How does a protein grip a surface where greasy side chains sit right beside polar ones? It has to cover the first kind without leaving the second buried and short of hydrogen bonds. That is our problem today. The target is an HNH nuclease domain-containing protein, and the binder is a nanobody.

Here is the target: MNNRKKRDNKLYSVTRKQAYERDNGQCVICGYRAEQCHHIVFRSQGGLSDLRNLACLCMQCHNQAHGVFAKEIRKHLLEEIEKRTDEYEKMQN

And here is the starting nanobody: QLQLVESGGGLVQAGGSMRLSCAASRNINNGDVGWHRQAPGKQRELVAKIFVPFEYYADSVKGRFTISRDNTKNTVYLQMNSLKVEDTAVYYCAATDSRTFREYWGQGTQVTVSS

Modelled complex:
Amino acid sequence: MNNRKKRDNKLYSVTRKQAYERDNGQCVICGYRAEQCHHIVFRSQGGLSDLRNLACLCMQCHNQAHGVFAKEIRKHLLEEIEKRTDEYEKMQN
Amino acid sequence: QLQLVESGGGLVQAGGSMRLSCAASRNINNGDVGWHRQAPGKQRELVAKIFVPFEYYADSVKGRFTISRDNTKNTVYLQMNSLKVEDTAVYYCAATDSRTFREYWGQGTQVTVSS
Repeated sequence: MNNRKKRDNKLYSVTRKQAYERDNGQCVICGYRAEQCHHIVFRSQGGLSDLRNLACLCMQCHNQAHGVFAKEIRKHLLEEIEKRTDEYEKMQN
Repeated sequence: QLQLVESGGGLVQAGGSMRLSCAASRNINNGDVGWHRQAPGKQRELVAKIFVPFEYYADSVKGRFTISRDNTKNTVYLQMNSLKVEDTAVYYCAATDSRTFREYWGQGTQVTVSS
């Protein structure tokens, strides 16, 4: 594992918890219980574990994020997560 | 078990409109539903799919077909406008169970577009 991956893994250990707190443990798309923390820009595409690149999703919505709806889901999540993270960071201050 | 029943198919003149319905025997909540078609001698193709609030359309039908879902009636519709002879096919409704990821198919409904 190279240093960039090690650094991102350490970041993820923090931001994953923050994403769950921001998203109230619920899927950002459907509101059902979140089952994983999704990288909006995929790690395979160079996406990093910054909080604004993370969204809690249920398994079904995560599967759909990798199918024919991938581009539309990415656009939706980026817009929604930007709003949520702005609000979350205000409450932290 | 999930059962899907298509209706609304038939014969229509080119340029006309037709609405297909797909009634599901139960609520599929966080599932997707799509319409596929198979013309004689061709492979089955995905025409439109809905996973609320997201919609997908094949390039050949964009601007002419609209998929919609009535969450309270467990029914999905395909509104087909500006129909062309090449839209002639058997149209199938398919849905994915969100819990098991099992795919279910209807029996199909024939749509025939005459010139």

All structures and outcomes here are computed, and none has been checked by experiment. Residues are numbered sequentially along each chain, without an antibody numbering scheme.

On the target, helices supply Met59, Gln60, Cys61, Asn63, Gln64, Glu72, Ile73 and His76, while loops supply Ile29, Cys30, Val68 and Phe69. The nanobody meets this site with Asn30 and Asp32 from CDR1, Lys49, Phe51, Phe54 and Tyr56 from CDR2, and Phe101 from CDR3. Each trial changes the best nanobody so far, which we call the reference.

## Trial 1: Positions 32 and 56

Aspartate 32 to glutamate, together with tyrosine 56 to lysine, ranks worse than the starting design. In the reference, Asp32 hydrogen-bonds to the target's Gln64, and Tyr56 rests on its Val68 and Phe69. The variant cannot be placed reliably. Trading a ring for a charge beside that greasy pair may be costly, but either change could be responsible.

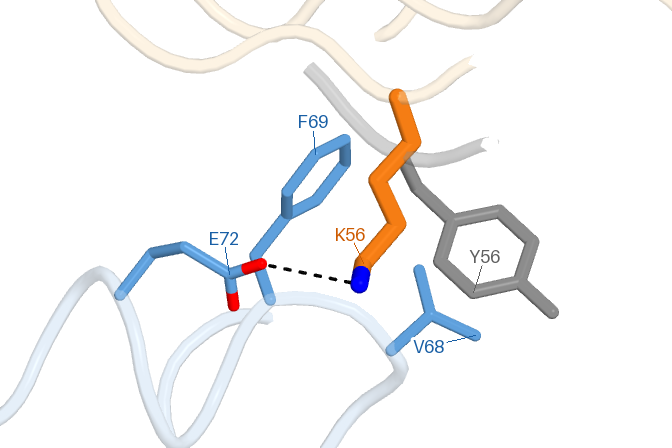
Tyrosine 56 to lysine, with the old side chain gray, the new one orange, and target Val68, Phe69 and Glu72 blue. Here and below, any dashes link polar atoms that lie close in one sampled model; the text follows the consensus of the predictions, so the two can differ.

## Trial 2: Position 53

Proline 53 to phenylalanine, in CDR2, is predicted to improve binding. The proline makes no lasting contact, whereas the new ring lies against the target's His76, and the binder's neighboring Val52 now meets target Ile29. The gain plausibly comes from this wider packing surface. Phe53 joins the reference.

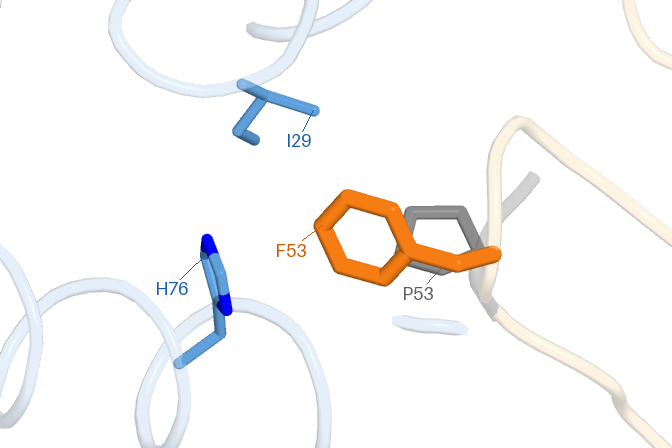
Proline 53 to phenylalanine, with target Ile29 and His76.

## Trial 3: Positions 55, 56 and 98

Glutamate 55 to aspartate, tyrosine 56 to arginine and serine 98 to asparagine together rank far worse. Glu55 and the CDR3 residue Ser98 only graze the target, at Phe69 and Gln60 respectively. No dependable binding arrangement emerges. Tyr56, which covers target Val68 and Phe69, has the most packing to lose, although its role is not isolated.

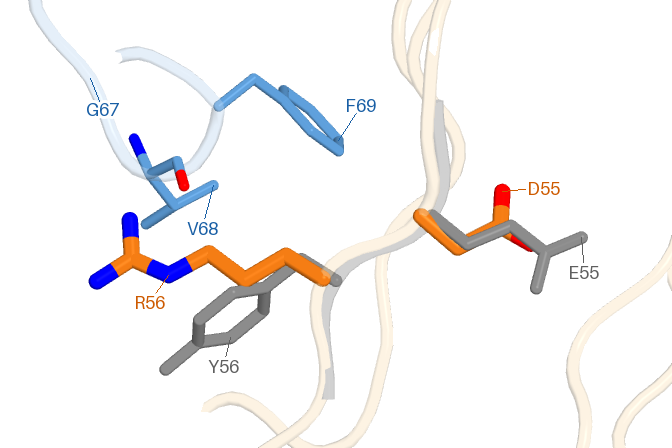
Tyrosine 56 to arginine and glutamate 55 to aspartate, overlaid on the reference pose, with target Gly67, Val68 and Phe69.

## Trial 4: Positions 30, 50 and 51

Asparagine 30 to glutamine, isoleucine 50 to tyrosine and phenylalanine 51 to isoleucine are strongly disfavored by the calculation. Asn30 leans on target Cys30, Ile50 brushes target Phe69, and Phe51 sits among the target's Gln60, Cys61, Gln64 and Phe69. A branched isoleucine may fill that central space poorly, but the variant's placement is too uncertain to tell.

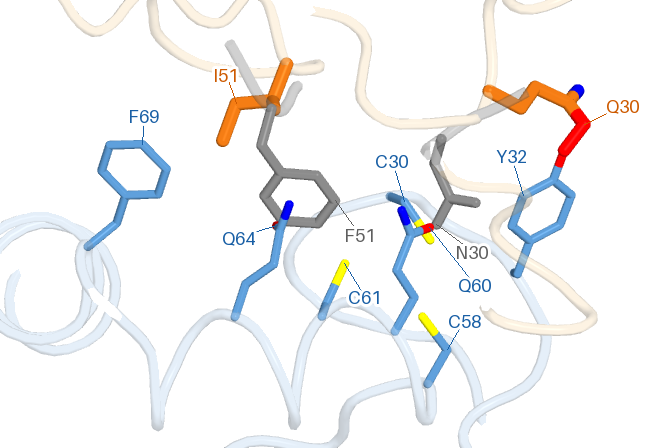
Phenylalanine 51 to isoleucine and asparagine 30 to glutamine, with target residues including Cys30, Gln60, Cys61, Gln64 and Phe69.

## Trial 5: Position 51

Phenylalanine 51 to tyrosine ranks about the same, so the reference stands. The ring keeps its packing partners and adds a hydrogen bond to the backbone of target Cys61. Meanwhile, the binder's Asn30 trades packing on target Cys30 for a backbone hydrogen bond to target Gln60. The tyrosine's bond may just repay the cost of taking its hydroxyl out of water.

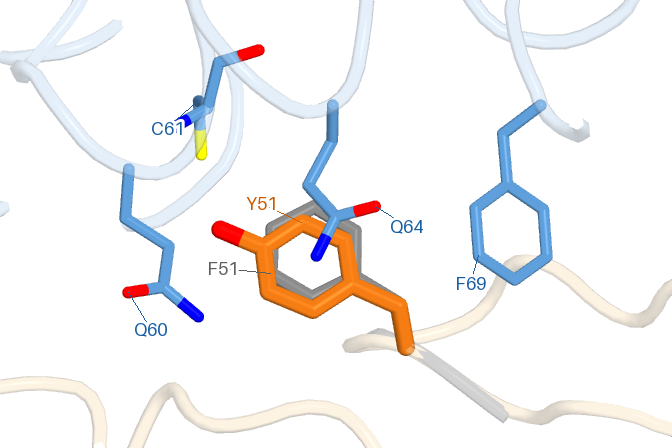
Phenylalanine 51 to tyrosine, with target Gln60, Cys61, Gln64 and Phe69.

## Trial 6: Position 32

Aspartate 32 to glutamate, now alone, is predicted to impair binding. Both acids hydrogen-bond to the target's Gln64, so the contacts do not explain the difference. Perhaps the longer side chain gives up more freedom to make the same bond.

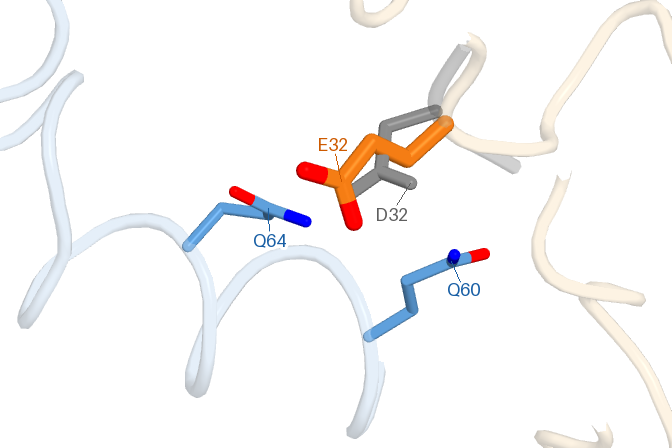
Aspartate 32 to glutamate, with target Gln60 and Gln64.

## Trial 7: Position 54

With phenylalanine 54 to threonine, the design ranks far worse. Phe54 spans the target's Phe69, Glu72, Ile73 and His76, bridging a loop and a helix. With a small polar residue there, the nanobody has no convincing modelled position. Because this change comes alone, it suggests that the ring is an anchor.

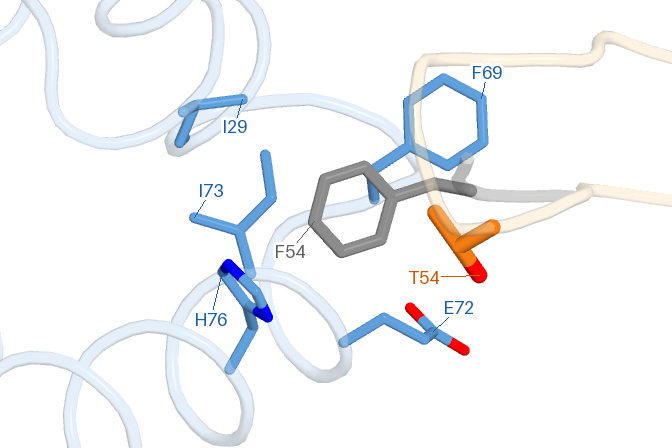
Phenylalanine 54 to threonine, with target Ile29, Phe69, Glu72, Ile73 and His76.

## Trial 8: Positions 51, 96 and 101

Phenylalanine 51 to tryptophan, threonine 96 to serine and phenylalanine 101 to glutamine are predicted to impair binding severely. The larger ring at 51 reaches target Ile29 and Ile73 but leaves Gln60, and the binder's Val52 loses its hold on Ile29. In CDR3, position 96 loses a faint contact with target Gln60, while 101 exchanges packing on target Met59 and Gln60 for a hydrogen bond to Asn63. Crowding in CDR2 and lost nonpolar cover in CDR3 are both plausible causes.

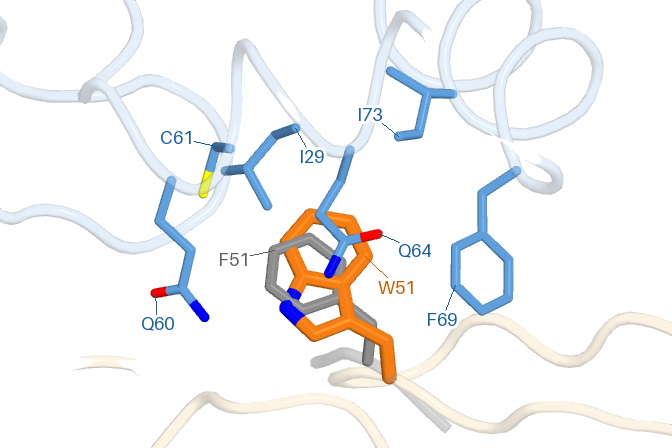
Phenylalanine 51 to tryptophan, with target Ile29, Gln60, Cys61, Gln64, Phe69 and Ile73.

## Trial 9: Positions 32 and 98

Aspartate 32 to arginine with serine 98 to glycine ranks far worse. The short acid that bonds to target Gln64 becomes a long base, and the serine near target Gln60 loses its side chain. The arginine may be the larger disturbance, but we have no trustworthy complex to inspect.

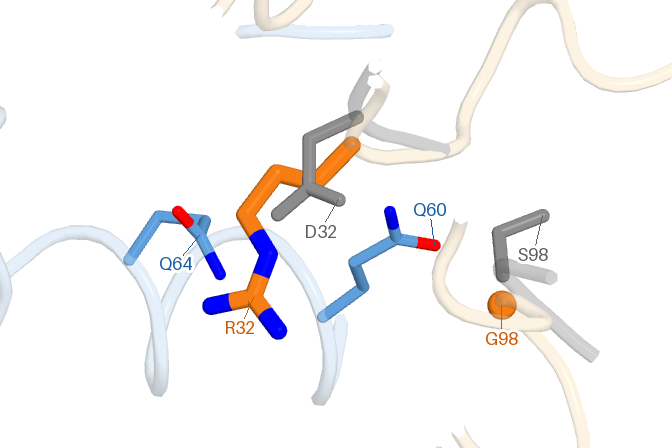
Aspartate 32 to arginine and serine 98 to glycine, with target Gln60 and Gln64.

## Trial 10: Positions 52 and 55

Valine 52 to leucine with glutamate 55 to threonine is favored by the calculation, and both enter the reference. Where Val52 presses on target Ile29, Leu52 lightly touches Ile29, Cys30 and Cys61. Position 55 still only skims target Phe69. In CDR1, Asp32 adds packing against target Gln64, and Asn30 swaps its contact with target Cys30 for a backbone hydrogen bond to Gln60. The changed residues' own contacts explain little, so a subtle reseating may be responsible.

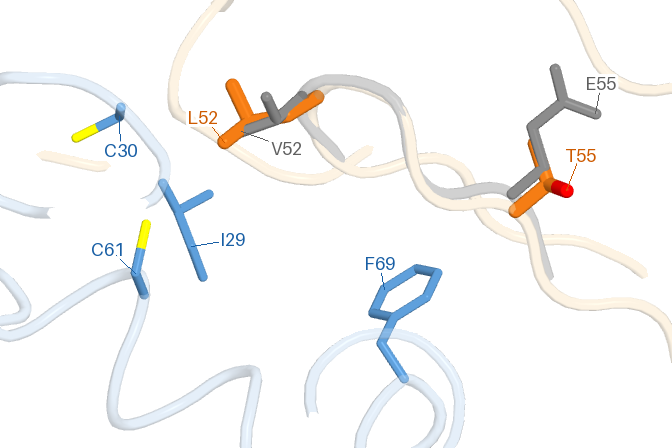
Valine 52 to leucine and glutamate 55 to threonine, with target Ile29, Cys30, Cys61 and Phe69.

## Trial 11: Positions 32, 51 and 54

Aspartate 32 to threonine, phenylalanine 51 to valine and phenylalanine 54 to valine rank far worse. The nanobody docks differently. Thr32 has no stable partner, Val51 merely grazes target Ile29, Cys61 and Gln64, and Val54 sits on target Gln64 and Phe69, giving up Glu72, Ile73 and His76. These side chains seem too small to maintain the earlier fit.

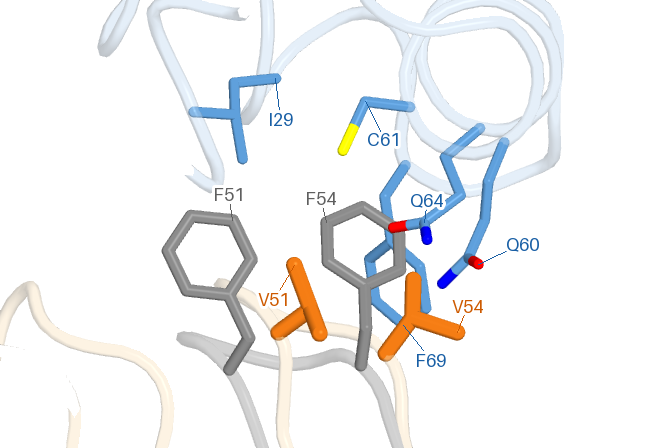
Phenylalanine 54 to valine and phenylalanine 51 to valine, with the old binder overlaid on the new pose beside target Ile29, Gln60, Cys61, Gln64 and Phe69.

## Trial 12: Position 98

Serine 98 to aspartate leaves the ranking essentially unchanged and is not kept. The serine's glancing contact with target Gln60 disappears, which suggests that it contributes little.

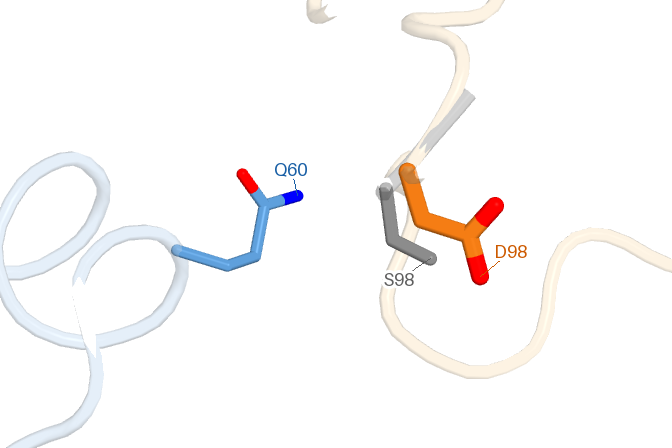
Serine 98 to aspartate, with target Gln60.

## Trial 13: Positions 50, 51 and 55

Isoleucine 50 to valine, phenylalanine 51 to tyrosine and threonine 55 to tyrosine rank better, and all three are carried forward. Tyr51 keeps the ring's packing and this time hydrogen-bonds to target Gln60. Val50 still brushes target Phe69, Tyr55 brushes both Phe69 and Glu72, and the binder's framework residue Leu46 now settles on target Val68. Tyr51 alone makes no clear difference in trial 5, so the gain may depend on its companions or on the newer background.

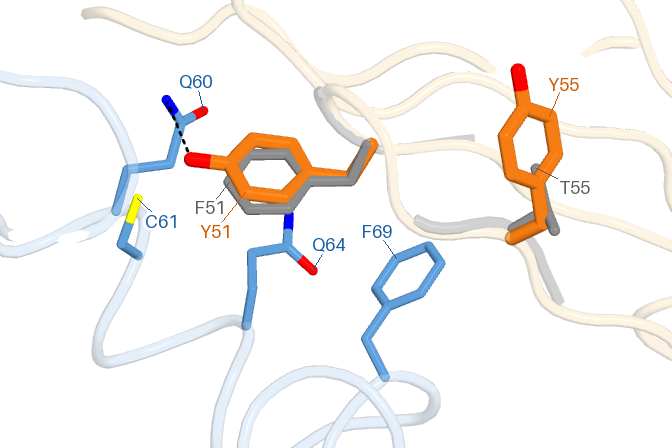
Phenylalanine 51 to tyrosine and threonine 55 to tyrosine, with target Gln60, Cys61, Gln64 and Phe69.

## Trial 14: Positions 30, 54 and 98

Asparagine 30 to tyrosine, phenylalanine 54 to tryptophan and serine 98 to glutamate are disfavored by the calculation. Position 30 keeps its backbone bond to target Gln60, and 98 keeps its light touch there. Trp54 meets the same target residues as Phe54 now does: Ile29, Phe69, Glu72, Ile73 and His76. The contacts offer no explanation, though the bulkier ring might fit less comfortably.

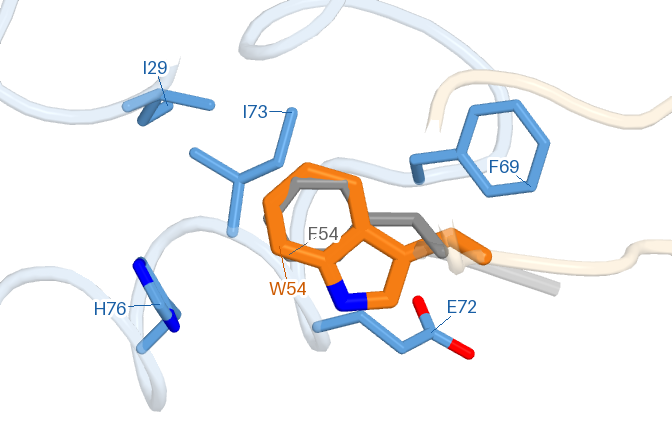
Phenylalanine 54 to tryptophan, with target Ile29, Phe69, Glu72, Ile73 and His76.

## Trial 15: Positions 32, 50 and 55

Combining aspartate 32 to glutamate, valine 50 to isoleucine and tyrosine 55 to threonine is predicted to impair binding. Glu32 retains the bond to target Gln64, Ile50 stays at the edge of target Phe69, and the backbone of Thr55 bonds to target Glu72. However, the binder's Leu46 comes off target Val68. That loss may matter, but glutamate at 32 already carries a penalty alone in trial 6.

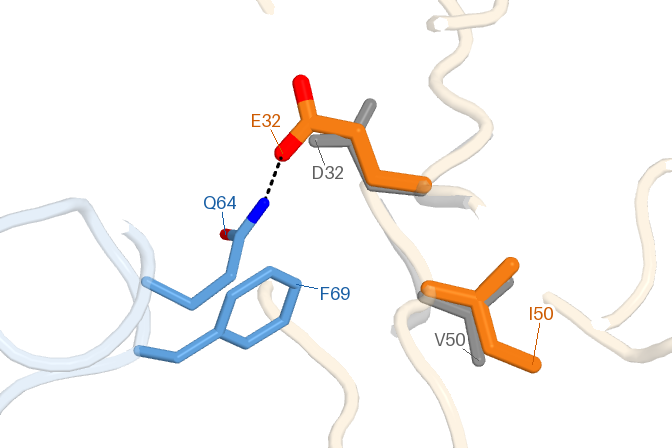
Aspartate 32 to glutamate and valine 50 to isoleucine, with target Gln64 and Phe69.

## Trial 16: Position 50

Valine 50 to asparagine ranks about level with the reference, so valine stays. Either residue makes only slight contact with target Phe69, which may be why a polar side chain is tolerated here.

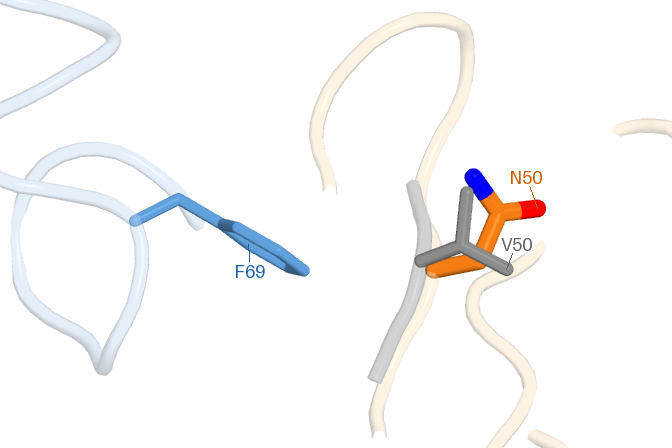
Valine 50 to asparagine, with target Phe69.

## Trial 17: Positions 51, 53 and 55

Tyrosine 51 to phenylalanine, phenylalanine 53 to proline and tyrosine 55 to glutamate, all returns to starting residues, rank far worse. Position 51 keeps its packing but loses the hydrogen bond to target Gln60. Pro53 leaves target His76, and Glu55 grazes target Phe69 without reaching Glu72. Trial 2 suggests that losing Phe53 accounts for part of the drop.

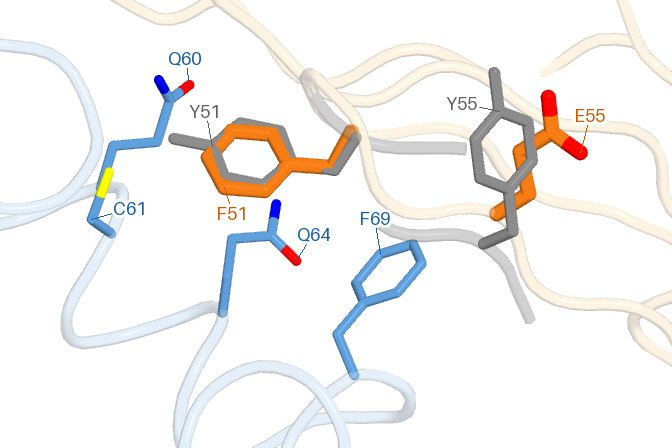
Tyrosine 51 to phenylalanine and tyrosine 55 to glutamate, with target Gln60, Cys61, Gln64 and Phe69.

## Trial 18: Position 30

Asparagine 30 to tyrosine is neither favored nor disfavored, and the reference keeps asparagine. The hydrogen bond to target Gln60 survives, presumably because it comes from the binder's backbone. This also makes Tyr30 a less likely cause of the drop in trial 14.

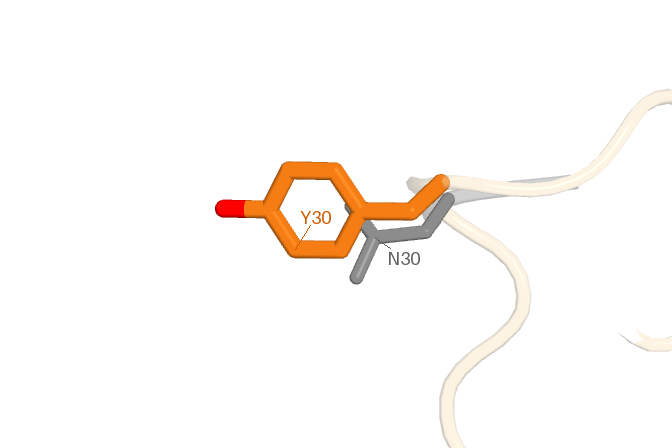
Asparagine 30 to tyrosine, with no target residue near enough to be drawn.

## Trial 19: Positions 32, 54 and 56

Aspartate 32 to tyrosine, phenylalanine 54 to arginine and tyrosine 56 to phenylalanine are predicted to impair binding greatly. The changes remove the acid that bonds to target Gln64, replace the ring on target Phe69 and Ile73 with a charge, and strip the hydroxyl from the ring on target Val68. No reliable docking results. Given trial 7, losing Phe54 could be enough, so we cannot judge Phe56 separately.

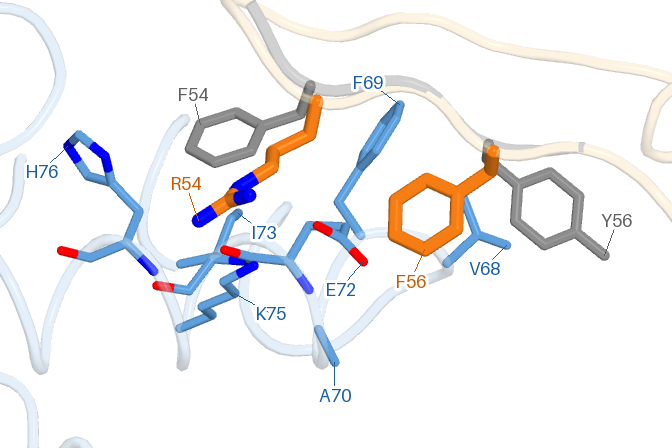
Phenylalanine 54 to arginine and tyrosine 56 to phenylalanine, overlaid on the reference pose, with target residues including Val68, Phe69, Glu72, Ile73 and His76.

## What this target wants

The best design is the one from trial 13, which ranks far better than the start and has a confidently predicted interface. Its new residues, Val50, Tyr51, Leu52, Phe53 and Tyr55, all lie in CDR2.

Here is its sequence: QLQLVESGGGLVQAGGSMRLSCAASRNINNGDVGWHRQAPGKQRELVAKVYLFFYYYADSVKGRFTISRDNTKNTVYLQMNSLKVEDTAVYYCAATDSRTFREYWGQGTQVTVSS

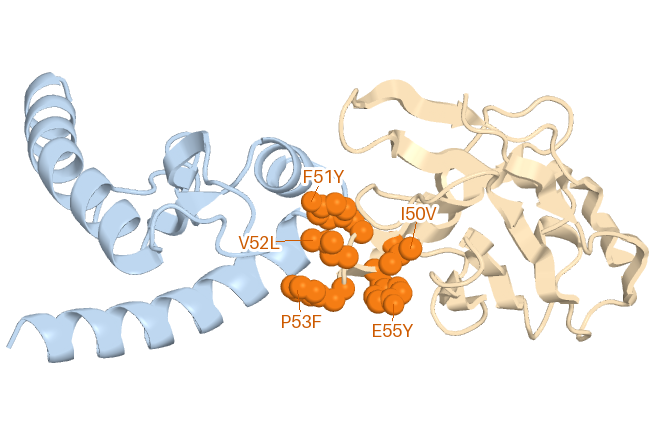
The final complex, with the target pale blue, the binder pale orange and the side chains that differ from the start as orange spheres.

The predictions favor an aromatic CDR2 spread around the target's Phe69. Phenylalanine at binder position 54 reaches across to target Ile73 and His76, and another at 53 adds cover on His76. Position 51 takes phenylalanine or tyrosine against target Gln60, Cys61 and Gln64. Beside these rings, aspartate at 32 is the preferred partner for target Gln64.

The binder's Tyr56 and Leu46 on target Val68, Lys49 on target Phe69, and Phe101 on target Met59 and Gln60 complete the modelled packing, although none is tested alone. Binder positions 30, 50 and 98, which make backbone or glancing contacts, each tolerate the single change tried.

The predictions disfavor lengthening Asp32 or replacing Phe54 with a small polar residue. Designs with aliphatic residues or tryptophan at 51 or 54, or a positive charge at 56, also rank worse, though always alongside other changes. What they favor is medium-sized rings over the greasy surface, with a short acid meeting the glutamine beside it.